Q: A phenylalanine on a strand of thioredoxin from Gammaproteobacteria lies at the site where a 92-residue minibinder docks. How does the binder meet this target?

Target: MSVKSVTKENFKSIVSEPGVKLIRFWASWCAPCMMMAPIYKNAANKLSDKALLGEVDVIAQPDLANLHRIRSIPTTVLYKDGKHMGQFSGVLNESELLSIVNQALN

Starting binder: GRPLAHLKYRKFQMRIGDNVTIKIFDLNKEVLVTLTRPLVDGRLSESAFKELRRELESSPAGFSKEEIDDFVDYFRDILGEGAIEDFFRRNR

Computed backbone of the complex, before any changes:
């Protein structure tokens, strides 16, 4: 139900599992990231049976940010069944998060 | 090194499926540029990146040359070079 903390140690296992994954890249100094945090948490609760919603602290996890070419935060990355399916820069509202997941599910 | 805010620019969405769709937005969520092109062997072709450059150059939003270079290089890094696929291949 809660947002999953994604790190270099668990990243591969998380995204390799079947199903839809969203991963939000953020940092505590980023005001738009902090504004998005409660929206993202609510979306994770609403989507708990449909997708895993995770997040990466780019201060703690620079290698994951570099792997995904994160040049601005927040940025949300989409995976499905181990495949990189999209990236969405900037704040996303709840409707946008739900739409991204529902479209990825088909 | 480079700060994360180096690409201090408009928002984008990129979706990868049978086609790749790239949308670039202004601050009011109005779409400024849309590109949709098929993948060939899981990657965008160089002609797709040339078209993205032309779309950015012709946009009335007035992208600077530096912004255009940054966007094209960004999407080429993600969609042309296979770094994510290489990561999974090495770490399986």
């Amino acid at each position: 139900m809660s947002v999953k903390s994604v790190t270099k140690e668990n990243f591969k296992s998380i995204v390799s599992e079947p199903g839809v994954k969203l991963i939000r890249f953020w940092a505590s100094w980023c005001a738009p990231c902090m504004m998005m945090a409660p929206i993202y948490k609510n979306a994770a609760n609403k989507l708990s049976d449909k997708a895993l919603l995770g997040e990466v602290d780019v201060i703690a996890q620079p290698d994951l940010a570099n792997l995904h070419r994160i040049r601005s935060i927040p940025t949300t990355v989409l995976y499905k069944d181990g495949k990189h399916m999209g990236q969405f820069s900037g704040v996303l509202n709840e409707s946008e998060l739900l739409s991204i997941v529902n479209q990825a599910l088909n | 090194g480079r700060p994360l805010a180096h690409l201090k620019y408009r928002k984008f969405q990129m979706r990868i499926g049978d086609n790749v769709t790239i949308k670039i937005f202004d601050l009011n969520k109005e779409v400024l540029v849309t590109l949709t092109r098929p993948l060939v062997d899981g990657r965008l072709s160089e002609s797709a990146f040339k078209e993205l450059r032309r779309e950015l150059e012709s946009s009335p939003a007035g992208f600077s040359k530096e912004e255009i270079d940054d966007f094209v290089d960004y999407f080429r890094d993600i969609l042309g070079e296979g770094a994510i696929e290489d990561f999974f291949r090495r770490n399986r």

A: Every structure and binding outcome here is computed, and none is measured. The binder's first strand pairs with the target strand from His84 to Ser89, which carries that phenylalanine, Phe88. The binder's second helix faces target Arg69 and Arg71, and its third covers target Phe11 and Leu67. Each variant is compared with its parent, the best design so far.

Q: Binder Phe12 rests on target Gln87 and Ser89. Could Phe12 to Leu give a tighter hold?

A: No, the predicted hold is looser. Leucine keeps the backbone hydrogen bonds to target Ser89 but loses the packing, probably because it covers less of the strand than a flat ring.

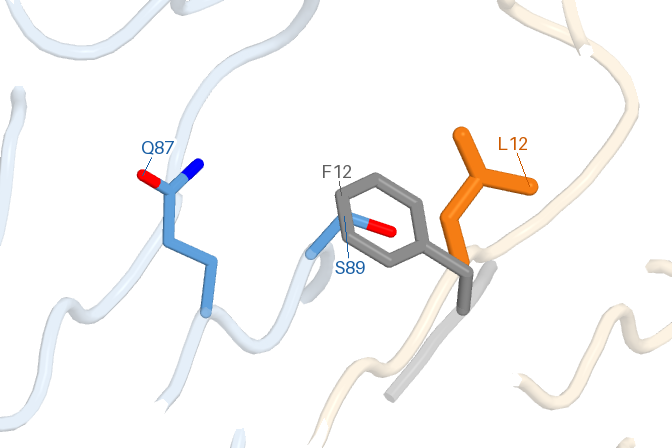
Phe12 to Leu beside target Gln87 and Ser89, with the old side chain gray, the new one orange and target residues blue. Each close-up shows one of several predicted models, with close polar atoms joined by dashes; the text goes by what most predictions agree on, which may be fewer bonds.

Q: Binder Asp77 forms salt bridges with target Arg69 and Arg71, and binder Ile84 touches target Leu67 and His84. Is binding lost with Asp77 to Tyr plus Ile84 to His?

A: Yes, predicted binding declines. The tyrosine lies against target Leu67 and Arg69, and the new histidine hydrogen-bonds to target His84. Losing the acid's charge or the isoleucine's nonpolar packing could be responsible.

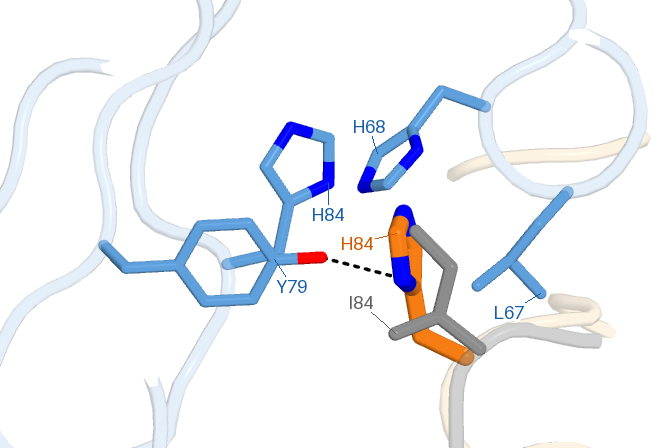
Ile84 to His with target Leu67, His68, Tyr79 and His84.

Q: Binder Met14 lies over target Gly86 and Gln87, pairing backbones with the latter. For Met14 to Ser, which way does binding move?

A: Sharply downward in the prediction, with no reliable docking arrangement. Serine is probably too small and polar to shield the paired strands.

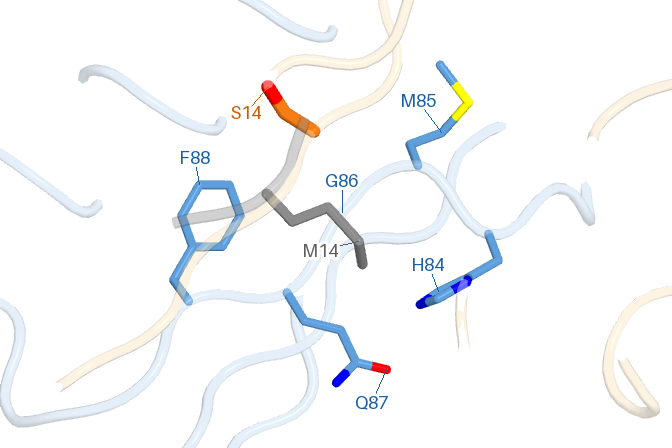
Met14 to Ser, overlaid on the parent's pose, with target His84 through Phe88.

Q: Binder Asp41 sits in a loop without lasting target contact. Could Asp41 to Asn tighten the hold?

A: No, the modelled hold stays similar, and the parent stands. Asparagine also stays clear of the target, so this charge seems to matter little.

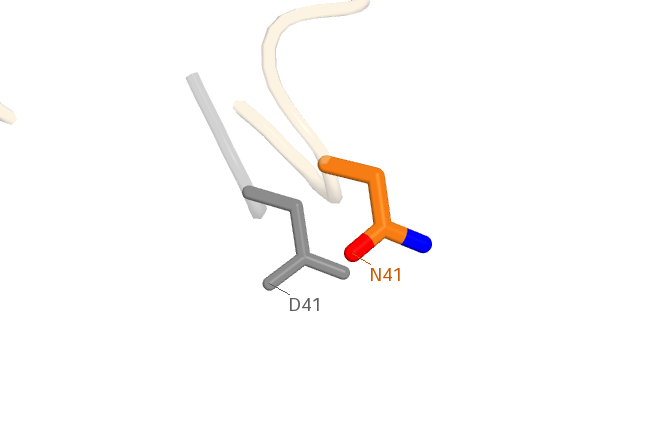
Asp41 to Asn, with no target residue near enough to draw.

Q: Binder Arg15 leans on target Phe88 and hydrogen-bonds to target Gln103. Is binding lost with Arg15 to Asp?

A: Yes, predicted binding falls steeply, and no dependable pose emerges. Aspartate lacks arginine's reach and is a poor strand former, and either could unsettle the pairing.

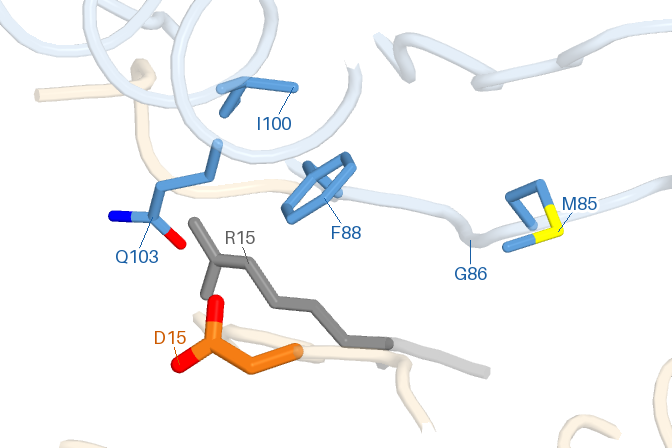
Arg15 to Asp, overlaid on the parent's pose, near target Phe88, Ile100 and Gln103.

Q: Binder Ile16 touches target His84 and pairs backbones with target Met85. Which direction does Ile16 to Lys take binding?

A: Upward: predicted binding improves, and this becomes the parent. The lysine only grazes target Gln103 and Asn106, but the strand pairing slips by one residue. Binder Lys11, Gln13 and Arg15 now face target Ser89, Gln87 and Met85, and binder Arg10 gains a salt bridge to target Glu96. The benefit probably comes from this new register.

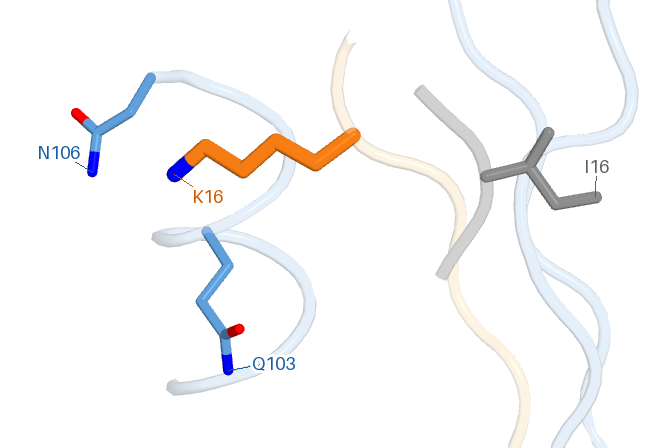
Ile16 to Lys near target Gln103 and Asn106, with the old binder overlaid on the new pose.

Q: Binder Phe12 now sits against target Phe88 and Leu92. Could Phe12 to Leu tighten the hold in this setting?

A: No, the predicted hold is far looser. Leucine still meets target Phe88 but misses Leu92. Poorer coverage may contribute, though the contacts hardly explain so large a drop.

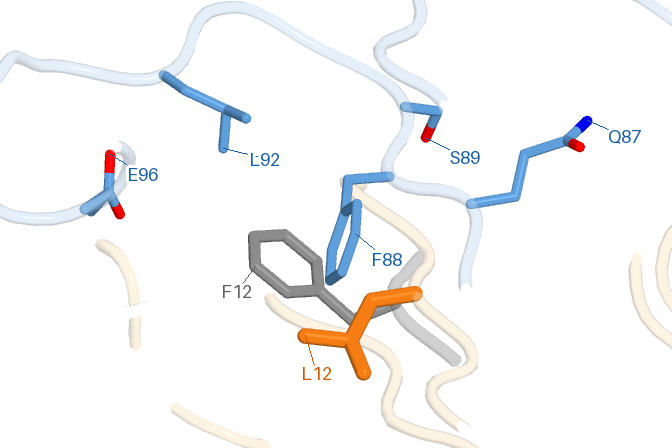
Phe12 to Leu with target Phe88, Leu92 and Glu96.

Q: Binder Phe12 has those same neighbors, and binder Ile84 nestles against target Leu67, His68 and His84. Is binding lost with Phe12 to Met plus Ile84 to Lys?

A: Yes, modelled binding declines greatly. Methionine touches only target Phe88, while lysine leaves the patch and brushes target Arg69. Binder Phe88 also loses target Lys12 and Val15. A charge plausibly suits the isoleucine's niche badly, but neither replacement is tested alone.

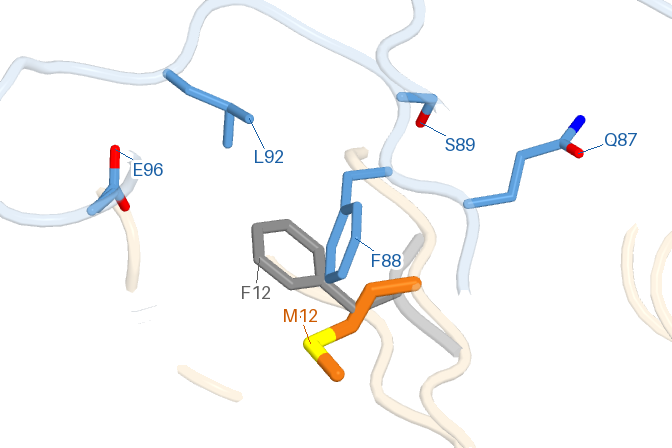
Phe12 to Met with target Phe88, Leu92 and Glu96.

Q: Binder Asp73 has a backbone hydrogen bond with target Arg71, and binder Phe88 contacts target Phe11, Lys12, Val15 and Tyr79. Which way does binding go with Asp73 to Gln plus Phe88 to Tyr?

A: No directional change is predicted, so neither is kept. The glutamine skims target Arg71, and the tyrosine skims target Phe11, Tyr79 and Gly82. The contacts don't explain why this lighter touch costs so little.

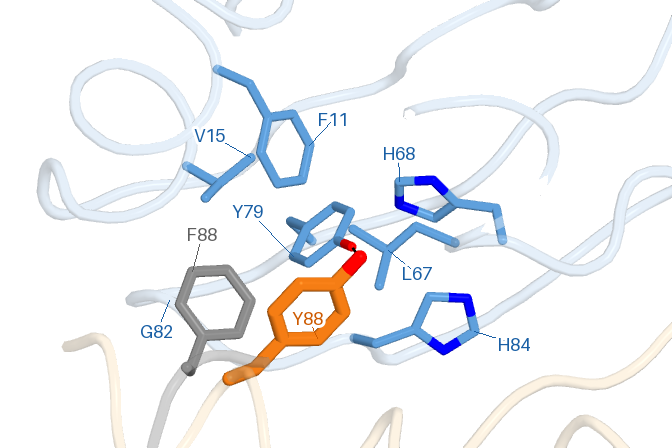
Phe88 to Tyr in the binder, with target Phe11, Val15, Tyr79 and Gly82.

Q: Binder Phe12 touches target Phe88 and Leu92, while binder Gln13 lies over target Gly86 and Gln87. Could Phe12 to Gln plus Gln13 to Phe tighten the hold?

A: Yes, a tighter hold is predicted, and both carry forward. The new ring keeps the backbone pairing and extends the packing to target His84, perhaps using the room above side-chain-free Gly86. Binder Gln12 touches target Phe88 alone, so the Leu92 contact is evidently dispensable here. Credit belongs to the pair.

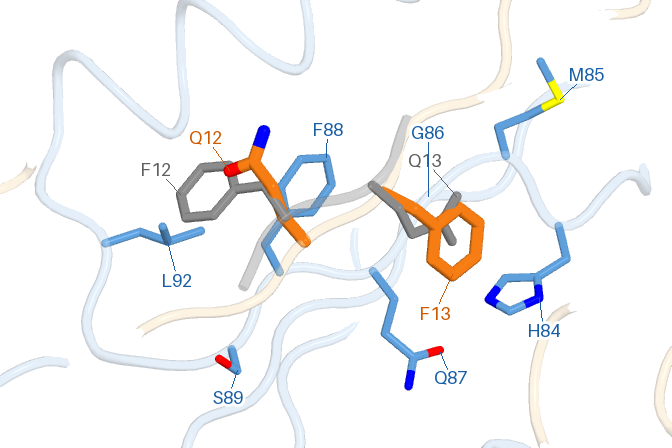
Gln13 to Phe and Phe12 to Gln along target His84 through Ser89, with Leu92.

Q: Binder Ala5, in a loop, makes no regular target contact. Is binding lost with Ala5 to Phe?

A: No, it is preserved in the prediction, and the parent stays. The ring finds no steady partner, so its bulk apparently adds nothing.

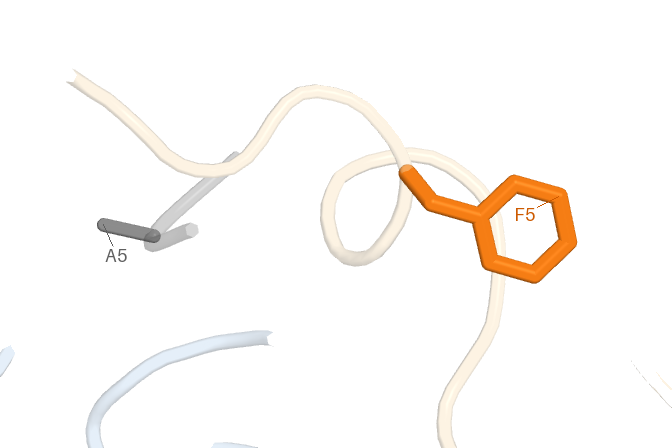
Ala5 to Phe, with the old binder overlaid on the new pose and no target residue near enough to draw.

Q: Binder Arg15 pairs with and rests on target Met85, and binder Ile78 touches target Arg69. Which way does binding move with Arg15 to Phe plus Ile78 to Ala?

A: Downward, by a large predicted margin. The phenylalanine keeps the pairing and adds target His84, but alanine has no steady contact. Lost helix packing may be the cause, though the ring could share the blame.

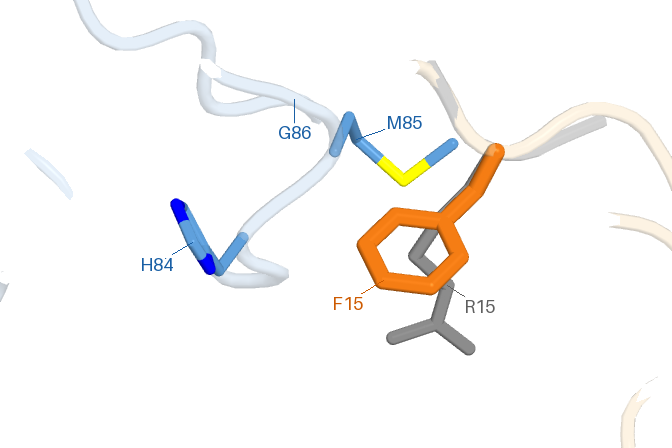
Arg15 to Phe with target His84, Met85 and Gly86.

Q: Binder Phe13 covers target His84, Gly86 and Gln87. Could Phe13 to Ile tighten the hold?

A: No, the predicted hold is much looser, with no trustworthy pose. Since glutamine also docks here, greasiness seems not to be the point. Isoleucine branches next to the backbone and may fit poorly where a ring lies flat.

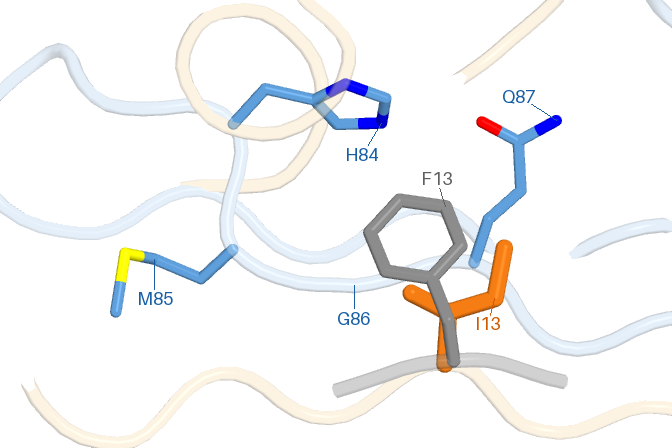
Phe13 to Ile, overlaid on the parent's pose, with target His84 through Gln87.

Q: Binder Leu7, a loop residue, touches target Ser72. Is binding lost with Leu7 to Phe?

A: No, modelled binding is preserved, and the parent is retained. The ring makes no lasting contact, while binder His6 picks up target Arg71, suggesting an adaptable loop.

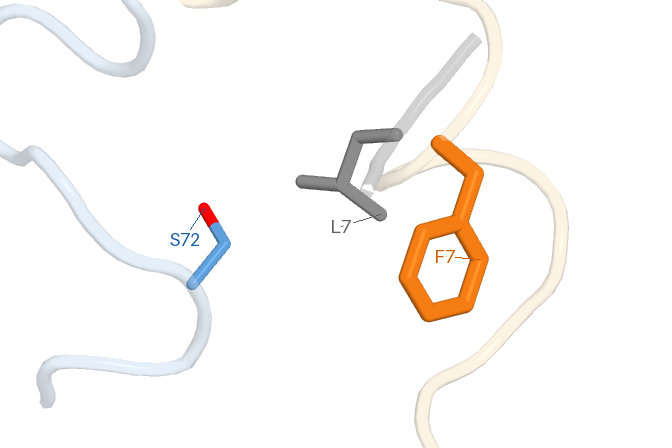
Leu7 to Phe near target Ser72.

Q: Binder Arg2 just brushes target Trp29. Which direction does Arg2 to Leu take binding?

A: Neither, in the prediction, so it is not kept. Leucine settles against target Val58, Ile70, Arg71 and Ile73. Pinning down a flexible chain end may cost as much as those contacts return.

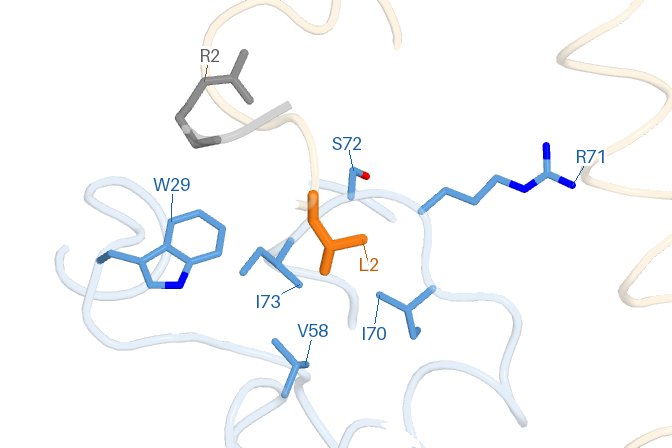
Arg2 to Leu near target Trp29, Val58, Ile70, Arg71 and Ile73, with the old binder overlaid on the new pose.

Q: Binder Met14 now lies against target Phe88, Gln103 and Ala104. Could Met14 to Leu tighten the hold?

A: No, the expected hold stays similar, and methionine remains. Leucine lightly touches target Leu78, Met85, Gly86, Phe88 and Gln103. Another sizeable nonpolar side chain seems to suffice.

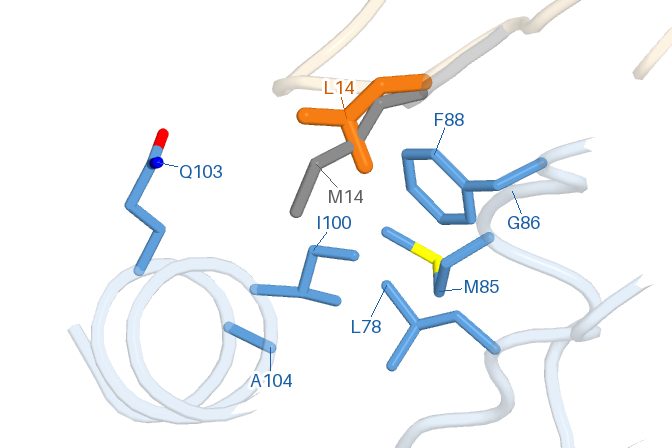
Met14 to Leu with target Leu78, Met85, Phe88, Gln103 and Ala104.

Q: Binder Lys11 hydrogen-bonds through its backbone to target Ser89. Is binding lost with Lys11 to Tyr?

A: No, binding is gained in the prediction, making this the parent. Tyrosine keeps those bonds, rests on target Ser89 and hydrogen-bonds to target Ser72. Binder Tyr74 and Ile78 also gain contacts. A ring with a polar tip probably suits this pair of serines.

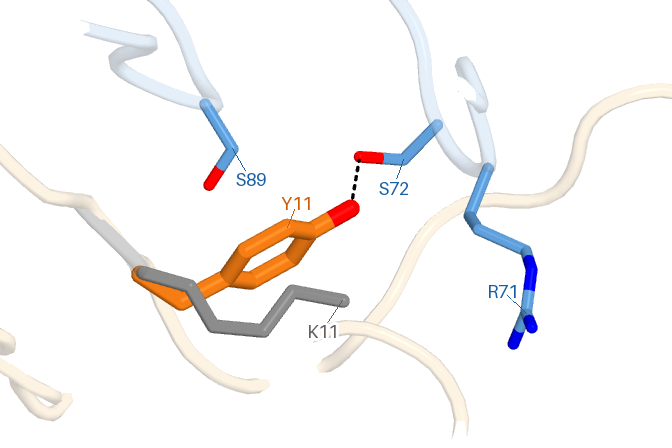
Lys11 to Tyr with target Arg71, Ser72 and Ser89.

Q: Binder Arg15 still pairs with and lies against target Met85. For Arg15 to Tyr, which way does binding move?

A: Downward: predicted binding deteriorates. Tyrosine keeps both interactions, while binder Tyr74 loses target Arg69. Arginine's flexibility or charge may matter, but the local contacts don't explain the decline.

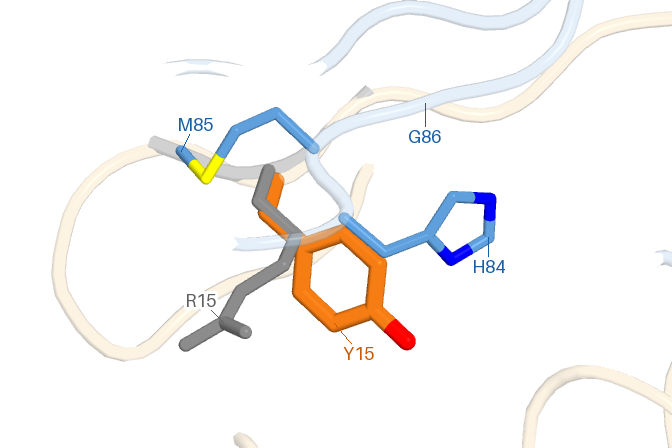
Arg15 to Tyr with target His84, Met85 and Gly86.

Q: Which design is best overall?

A: The one carrying Lys11 to Tyr, Phe12 to Gln, Gln13 to Phe and Ile16 to Lys. It has a confidently modelled interface and is predicted to bind far better than the starting binder.

Final binder: GRPLAHLKYRYQFMRKGDNVTIKIFDLNKEVLVTLTRPLVDGRLSESAFKELRRELESSPAGFSKEEIDDFVDYFRDILGEGAIEDFFRRNR

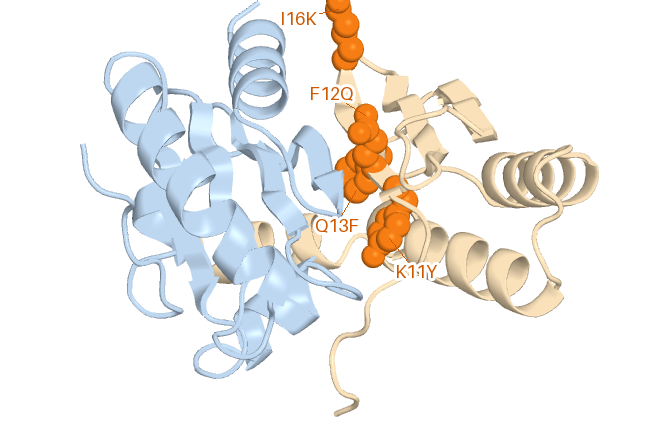
The whole final complex, with the target pale blue, the binder pale orange and side chains that differ from the start as orange spheres.

Q: What does this target want from a binder?

A: The predictions favor a strand that pairs binder positions 11, 13 and 15 with target Ser89, Gln87 and Met85, a register that appears with lysine at 16. They favor tyrosine at 11 to reach target Ser72, phenylalanine at 13 over target Gly86, and arginine at 15. Target Phe88 meets glutamine at binder position 12, accepted together with the ring at 13, and a sizeable nonpolar residue at 14. Binder Arg10 and Lys29 complement target Glu96.

On the helices, the best design keeps binder Tyr74 and Asp77 against target Arg69 and Arg71, isoleucines at 78 and 84 near target His68 and His84, and rings at 87 and 88 over target Phe11. Variants altering binder 77, 78 or 84 all lose predicted binding, though always with a second replacement present.

The predictions disfavor leucine at binder position 12, isoleucine at 13, serine at 14, and aspartate or tyrosine at 15, and they show no reward for extra nonpolar surface in the binder's opening loop.